# A helical minibinder on Immunity protein 41

The surface this binder covers on Immunity protein 41, from Ruminococcus, is mostly helical, with aromatic and aliphatic side chains set among charged ones and loops along its edges. The binder has 68 residues, arranged as an N-terminal loop and two helices. All structures and binding outcomes here come from a model, and none is a measurement.

Target sequence: MDIEEAKLILSDNFNVKGNTLIGIMHEYSRFPKVEFWQAYESIECLAKNKIFSRELAEQVSYCYHNFLKGCLYHFAGGDEYSLDDMPDNFDAYIERLEYIQLYFFRGFDKELDDDMFELERYG

Starting binder: RRRRFFFFDNSDLSPEDREFVERLEEVGDRAADLLYLAYLAFLNGESAEEAREAFEEAKDIIDEILAS

Structure prediction before any mutation:
């Protein structure tokens, strides 16, 4: 994934496009694993290349916050909202997204290693 | 059950931009805590309404940060 592709994924996600993590959770009430990892990889690409702007920070923060919101409404929305395909290990997805956001914000002194996490990419 | 790993900051951000992202990070952390509380209420057959309302208030704070 190159930097321009990463920016497009984040922008489309911010605009709630129907092929994005937040778009699918919001419009189609489904937990979309593939689109989760696409969003994750876009943030990772920006973090690895030390690309920053306040607009990108807003888009990354939006992604994290609205991912959490979709999970919240699954549990707290009663019978009116639930996510299809909600994984038992959704907390592991939150952890992965939390750390990649921190990597983007803080520019850690080393890259995140996938072996640190129990949740495998696209697993 | 907070963060399991610790890393040193290595950002090139200006002090102003660093403060901006620290505020975003704080609100994200609060939102995650509120989600966890809602999940515990769900598991216990209790109402998650208070956690949901608090989560919506956290969104308002993010909007203020982005407007500043």
């Amino acid at each position: 994934m190159d930097i321009e592709e990463a920016k497009l994924i984040l922008s489309d996600n911010f605009n709630v496009k129907g092929n994005t993590l937040i778009g699918i959770m919001h419009e189609y009430s489904r937990f979309p694993k593939v689109e989760f990892w696409q969003a994750y990889e876009s943030i990772e690409c920006l973090a690895k290349n030390k690309i920053f702007s306040r607009e990108l920070a807003e888009q990354v923060s939006y992604c994290y916050h609205n991912f959490l919101k979709g999970c919240l409404y699954h549990f707290a929305g009663g019978d009116e909202y639930s996510l299809d395909d909600m994984p038992d290990n959704f907390d592991a997805y939150i952890e992965r997204l939390e750390y990649i956001q921190l990597y983007f914000f803080r520019g850690f002194d080393k890259e995140l290693d996938d072996d640190m996490f129990e949740l495998e990419r696209y697993g | 059950r907070r963060r399991r790993f610790f890393f040193f900051d290595n950002s090139d951000l200006s002090p102003e931009d660093r403060e901006f992202v620290e505020r975003l990070e704080e609100v994200g952390d609060r939102a995650a805590d509120l989600l966890y509380l809602a999940y515990l209420a769900f598991l216990n057959g209790e109402s998650a309404e208070e956690a949901r309302e608090a989560f919506e208030e956290a969104k308002d704070i993010i909007d203020e940060i982005l407007a500043s």

Each mutant carries its substitutions on the current lead, initially the starting binder, and is compared with it.

## Helix 1 and the N-terminal loop

The first mutant is p.Phe20Trp, in helix 1, where the phenylalanine rests against target Arg54. It is computed to be favorable and becomes the current lead. The tryptophan keeps Arg54 and also reaches target Phe52 and Ala57. Its broader ring probably covers more of this patch, enough to outweigh binder Ser11 losing its hold on target Arg106.

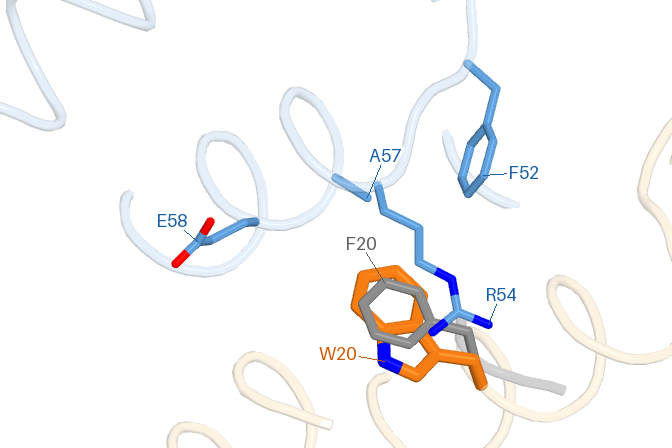
p.Phe20Trp beside target Phe52, Arg54, Ala57 and Glu58, with the old side chain in gray, the new one in orange and target residues in blue. Throughout, dashed lines are the polar contacts of just the one model drawn; the text follows the consensus of the predictions, so the two can differ.

In p.Leu24Thr/p.Leu34Gln, two helix 1 leucines turn polar. Leu24 lies against target Phe105, while Leu34 only grazes target Leu72. The result is a large predicted loss, and the model cannot place the binder with confidence. Losing the nonpolar contact with Phe105 is a plausible cause, but the substitutions are not tested separately.

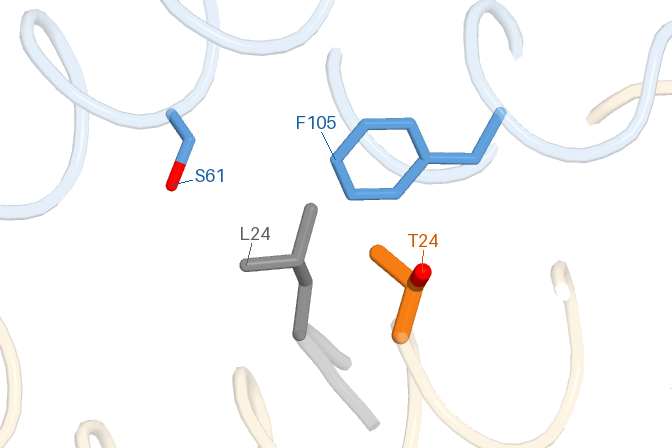
p.Leu24Thr overlaid on the earlier design's pose, with target Ser61 and Phe105.

Next comes p.Phe8Met/p.Glu25Asp. Loop residue Phe8 brushes target Arg106 and Phe108; Glu25, in helix 1, touches target Leu102 and Phe105 and forms a salt bridge with Arg106. The mutant ranks about level and is not kept. Met8 remains peripheral, and the shorter Asp25 holds the salt bridge without the packing, which suggests that this packing contributes little.

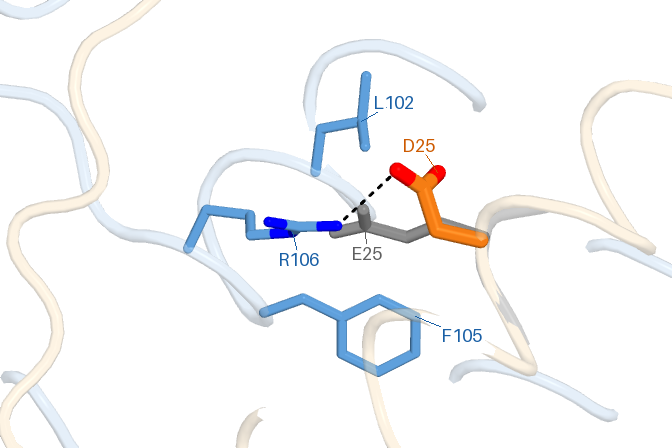
p.Glu25Asp with target Leu102, Phe105 and Arg106.

With p.Arg2Asn/p.Tyr39Ile, the binder gives up a loop arginine that has no stable partner and a helix 1 tyrosine lying on target Phe75 and Phe90. This ranks far lower. Ile39 still meets both rings and Asn2 stays free, but binder Leu35 loses target Cys71 and Ile94, and binder Leu24 loses Phe105. A β-branched residue may shift how the helix sits, though the arginine's removal could also matter.

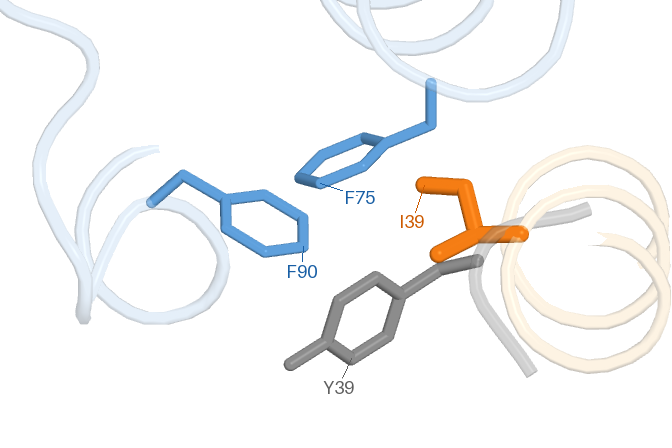
p.Tyr39Ile with target Phe75 and Phe90.

## Helix 2 and the two ends of helix 1

The mutant p.Ala48Gly/p.Leu66Ile changes the loop between the helices, where Ala48 contacts target Ala76, and the end of helix 2, where Leu66 contacts target Glu58 and Ser61. It gives a predicted gain, and both substitutions pass into the current lead. Gly48 hardly reaches Ala76, while Ile66 keeps Glu58 and trades Ser61 for target Tyr62. An aromatic ring may suit an aliphatic side chain better, or glycine may ease the turn; either could be responsible.

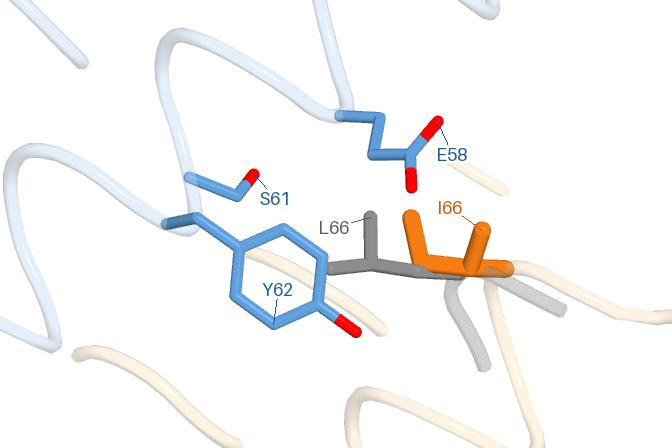
p.Leu66Ile with target Glu58, Ser61 and Tyr62.

Early in helix 1, p.Val21Met replaces a valine that sits against target Phe52 and Phe105. It is computed to be strongly unfavorable. Methionine touches the same rings, and binder Phe6 slips off target Leu102, which hardly explains so large an effect. Perhaps the space fits a compact side chain better than a long, flexible one.

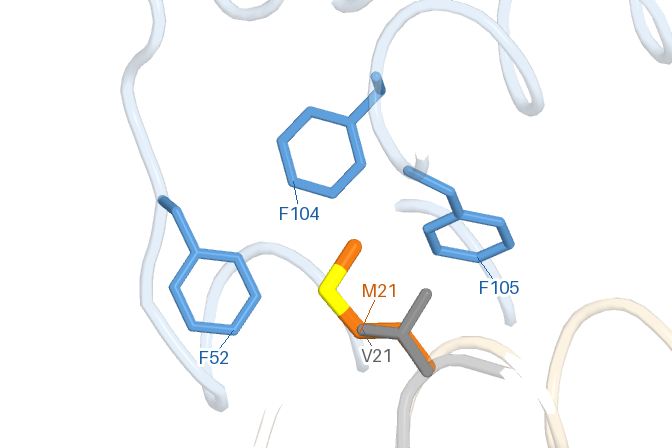
p.Val21Met with target Phe52, Phe104 and Phe105.

At the other end of that helix, p.Phe42Met removes a ring that leans on target Phe75. The substitution is predicted to be very damaging. Met42 still reaches Phe75, but binder Ala38 loses target Leu72 and binder Phe6 loses Leu102. A flat, rigid ring may seat this end of the helix in a way that methionine cannot.

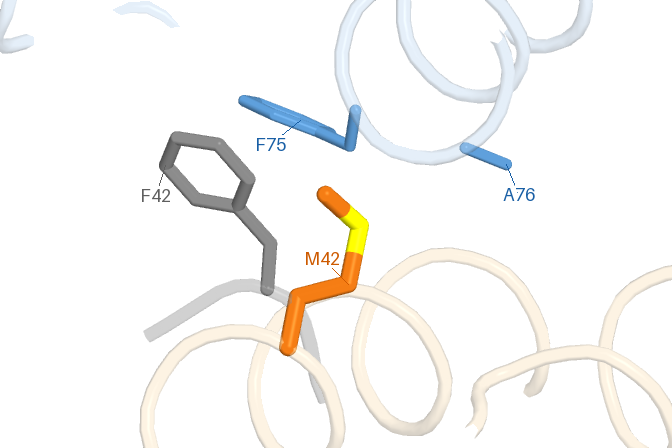
p.Phe42Met with target Phe75 and Ala76.

In p.Tyr39Glu/p.Ile62Leu, the old tyrosine contacts target Phe75 and Phe90, and the old isoleucine, in helix 2, contacts target Tyr62 and His65. The pair ranks higher and becomes the current lead. Glu39 still lies against both phenylalanines, presumably through its methylene groups, and Leu62 adds target Ser61. In the binder's loop, Arg3 gains a salt bridge to target Glu95. Both new residues form helices readily, which may help, but neither can be credited alone.

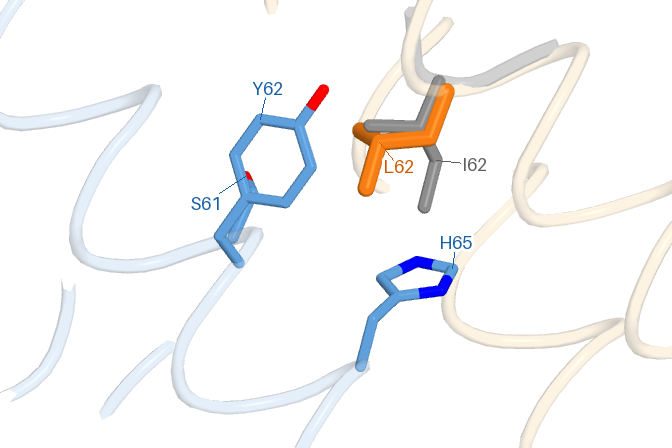
p.Ile62Leu with target Ser61, Tyr62 and His65.

The substitution p.Glu39Pro then replaces that glutamate on target Phe75 and Phe90. A large predicted loss follows. Proline makes no lasting contact with the target, and the salt bridge from binder Arg3 disappears. Lacking a backbone NH, proline probably distorts helix 1. Together with the isoleucine mutant, this suggests that helix geometry matters more at position 39 than aromaticity.

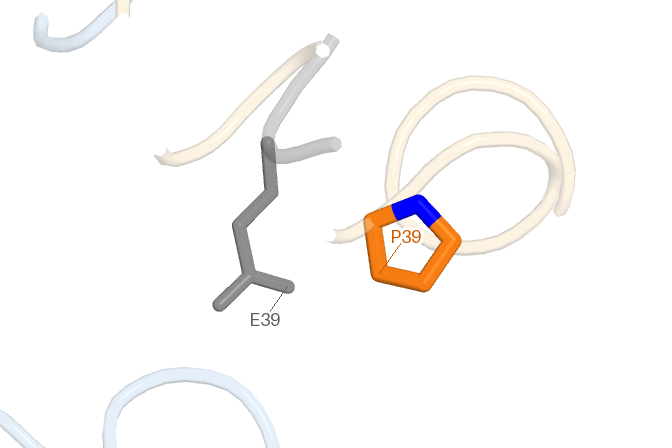
p.Glu39Pro, with the old binder overlaid on the new pose and no target residue near enough to draw.

## Around target Arg106 and His65

The mutant p.Glu25Asp/p.Tyr36Phe alters two helix 1 residues: Glu25, on target Leu102, Phe105 and Arg106, and Tyr36, on target Asp91. It is predicted to be tolerated, with no real gain, so the current lead stays. Asp25 again keeps only the salt bridge, while Phe36 extends to target Phe90 and Ile94. The changes may offset each other, or both may be minor.

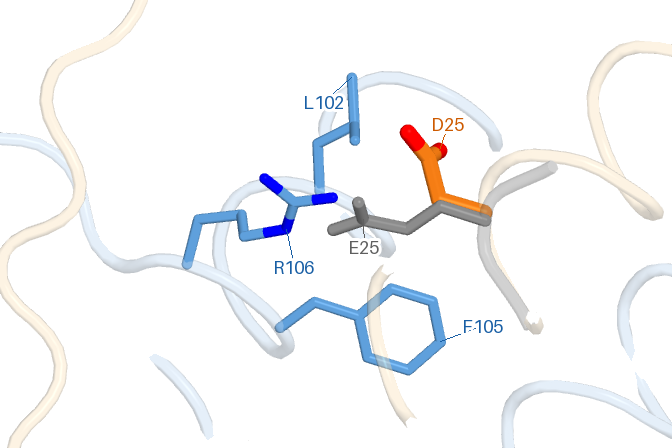
p.Glu25Asp with target Leu102, Phe105 and Arg106.

In the middle of helix 1, p.Ala31Glu lengthens a residue that scarcely reaches target His65 and Leu68. The ranking is essentially unchanged, and the substitution is not adopted. Glu31 lies against His65 and hydrogen-bonds to it, but binder Val27 loses that same histidine. One contact seems to replace another, and a polar bond must also repay the cost of shedding water.

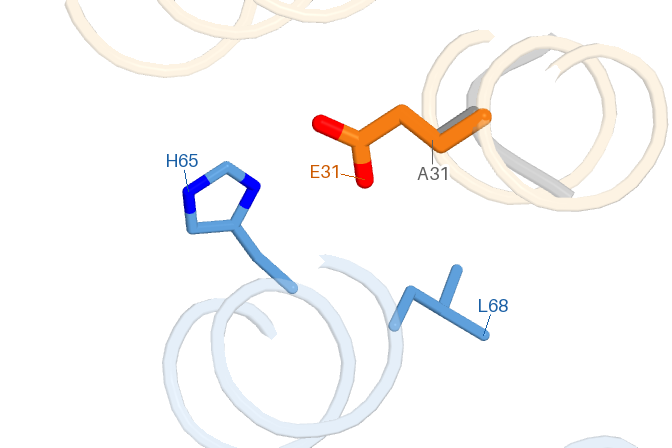
p.Ala31Glu with target His65 and Leu68.

With p.Arg4Phe/p.Glu25Ala, a loop arginine without a steady partner changes along with the glutamate that touches target Leu102 and Phe105 and pairs with Arg106. The pair is computed to be neutral and is set aside. Phe4 finds no partner either, and Ala25 retains only Phe105. Binder Glu22 now forms a salt bridge with Arg106, so a neighboring acid can apparently stand in.

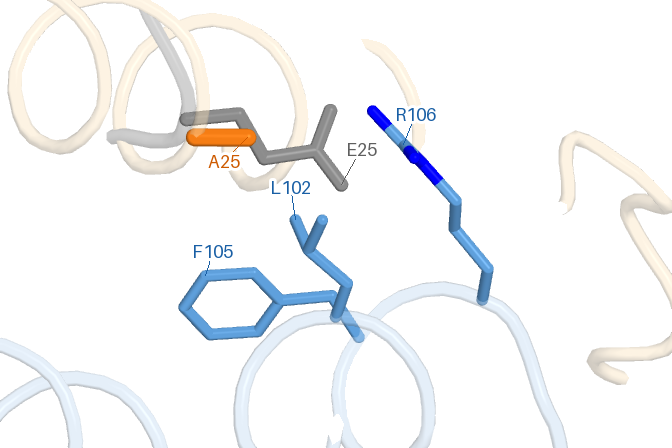
p.Glu25Ala with target Leu102, Phe105 and Arg106.

On helix 2, p.Lys59Glu reverses the charge of a residue that rests on target His65 and hydrogen-bonds to target Asn66. It ranks alongside the current lead without displacing it. Glu59 exchanges those contacts for a salt bridge with target Lys69. This polar stretch appears to offer a partner for either charge.

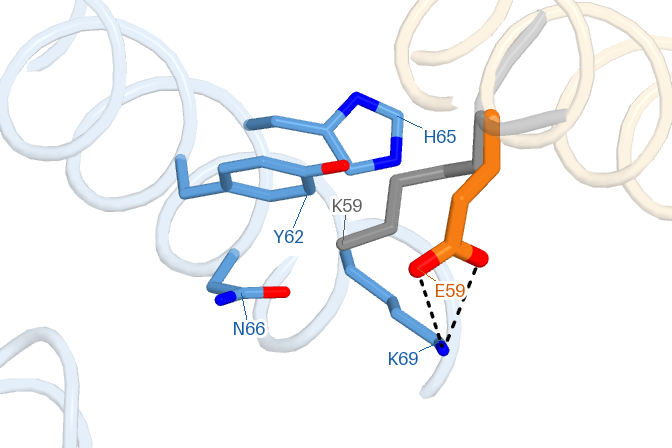
p.Lys59Glu with target Tyr62, His65, Asn66 and Lys69.

## Around target Leu68 and Phe75, and the binder's loops

The substitution p.Leu35Lys falls in helix 1, at a leucine surrounded by target Leu68, Cys71, Leu72, Phe75, Phe90 and Ile94. It is computed to be highly unfavorable, and no reliable binding pose emerges. The likely reason is that lysine would bury a charge in a nonpolar pocket with nothing to balance it.

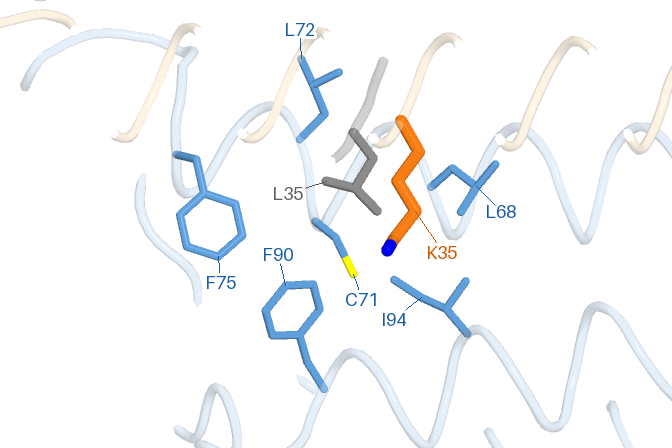
p.Leu35Lys overlaid on the earlier design's pose, with target Leu68, Cys71, Leu72, Phe75, Phe90 and Ile94.

Two turns along, p.Phe42Tyr adds a hydroxyl to the ring on target Phe75. The model predicts neither gain nor loss, and the current lead keeps its phenylalanine. Tyr42 makes the same contact. Since methionine fares so much worse here, the aromatic ring is probably what counts.

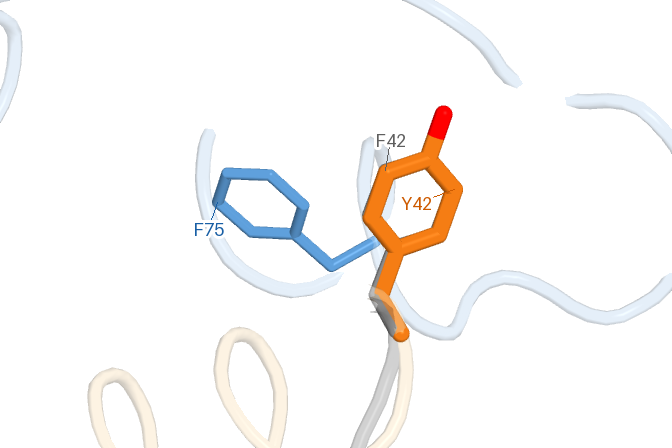
p.Phe42Tyr with target Phe75.

In p.Ala32Val, the helix 1 residue being enlarged only skims target Tyr64 and Leu68. The mutant ranks about the same and is not carried forward. Val32 settles against both and against target Ile94, while binder Leu35 loses Leu68. The extra bulk may redistribute the packing more than improve it.

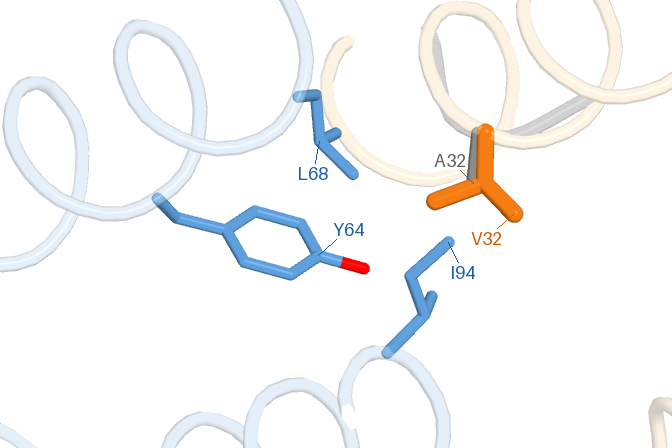
p.Ala32Val with target Tyr64, Leu68 and Ile94.

Between the helices, p.Gly48Asp puts a side chain on a glycine that just brushes target Ala76. It ranks much lower, and the binder's placement becomes uncertain. Both alanine and glycine fit here, so aspartate may be too large, or its charge may be unwelcome near target Asp79. Without a dependable pose, both ideas remain tentative.

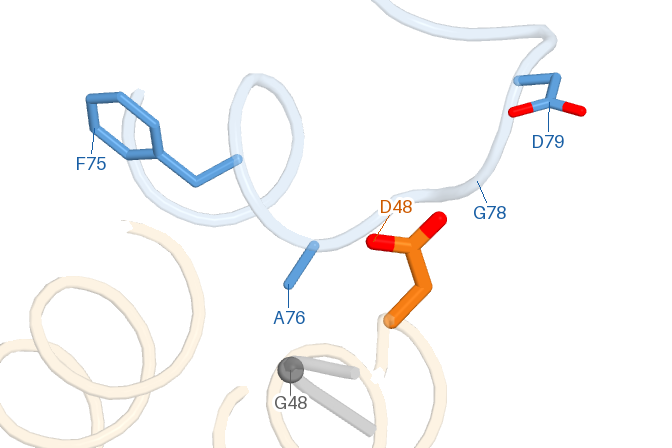
p.Gly48Asp overlaid on the earlier design's pose, with target Phe75, Ala76, Gly78 and Asp79.

The mutant p.Phe7Asp/p.Ala31Glu combines changes in the N-terminal loop and helix 1. Phe7 lies against target Tyr99, Leu102, Tyr103, Arg106, Asp109 and Leu112, with a backbone hydrogen bond to Arg106; Ala31 is only just within reach of target His65 and Leu68. The combination is predicted to be tolerated, and the current lead stands. Glu31 bonds to His65 as it does alone, and Asp7 has no stable contact. Binder Phe6 moves onto Tyr99 and Leu102, and binder Phe8 takes up the backbone bond to Arg106. The run of phenylalanines seems able to rearrange and cover the loss.

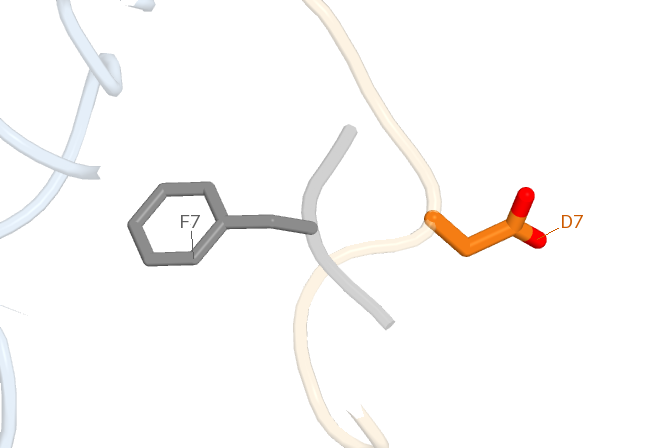
p.Phe7Asp, with the old binder overlaid on the new pose and no target residue close enough to show.

## The whole interface

The best design is p.Phe20Trp/p.Tyr39Glu/p.Ala48Gly/p.Ile62Leu/p.Leu66Ile. It ranks far higher than the starting binder, and its interface is modelled with confidence.

Its sequence: RRRRFFFFDNSDLSPEDREWVERLEEVGDRAADLLYLAELAFLNGESGEEAREAFEEAKDILDEIIAS

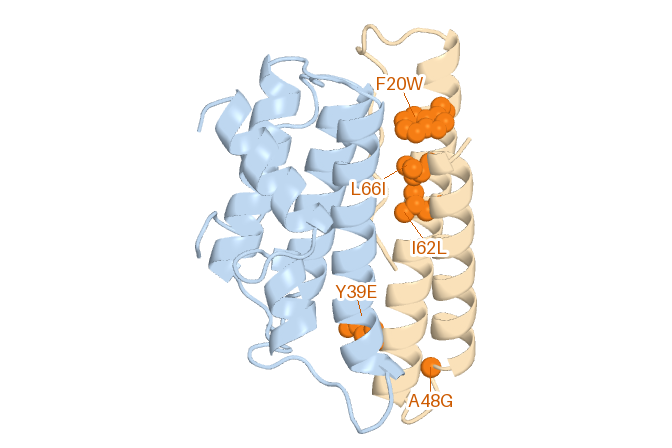
The final complex, with the target in pale blue, the binder in pale orange and side chains that differ from the start as orange spheres.

The predictions favor a binder anchored by helix 1 on two largely nonpolar patches. At one, binder Leu35 fills the pocket lined by target Leu68, Cys71, Leu72, Phe75, Phe90 and Ile94, with an aromatic residue at binder position 42 beside Phe75. At the other, around target Phe52, Arg54, Ala57 and Phe105, they favor tryptophan at binder position 20, a compact valine at 21 and probably leucine at 24.

They also favor a helix-friendly residue at binder position 39 and a very small one at 48. Binder Leu62 and Ile66 suit the surface around target Tyr62, although each enters with a second substitution. Binder positions 25, 31, 32, 36 and 59 and parts of the N-terminal loop look more forgiving, and new contacts there bring no clear predicted gain.

The choices the model disfavors are lysine at binder position 35, methionine at 21 or 42, proline and possibly isoleucine at 39, aspartate at 48, and polar residues at 24 and 34 together.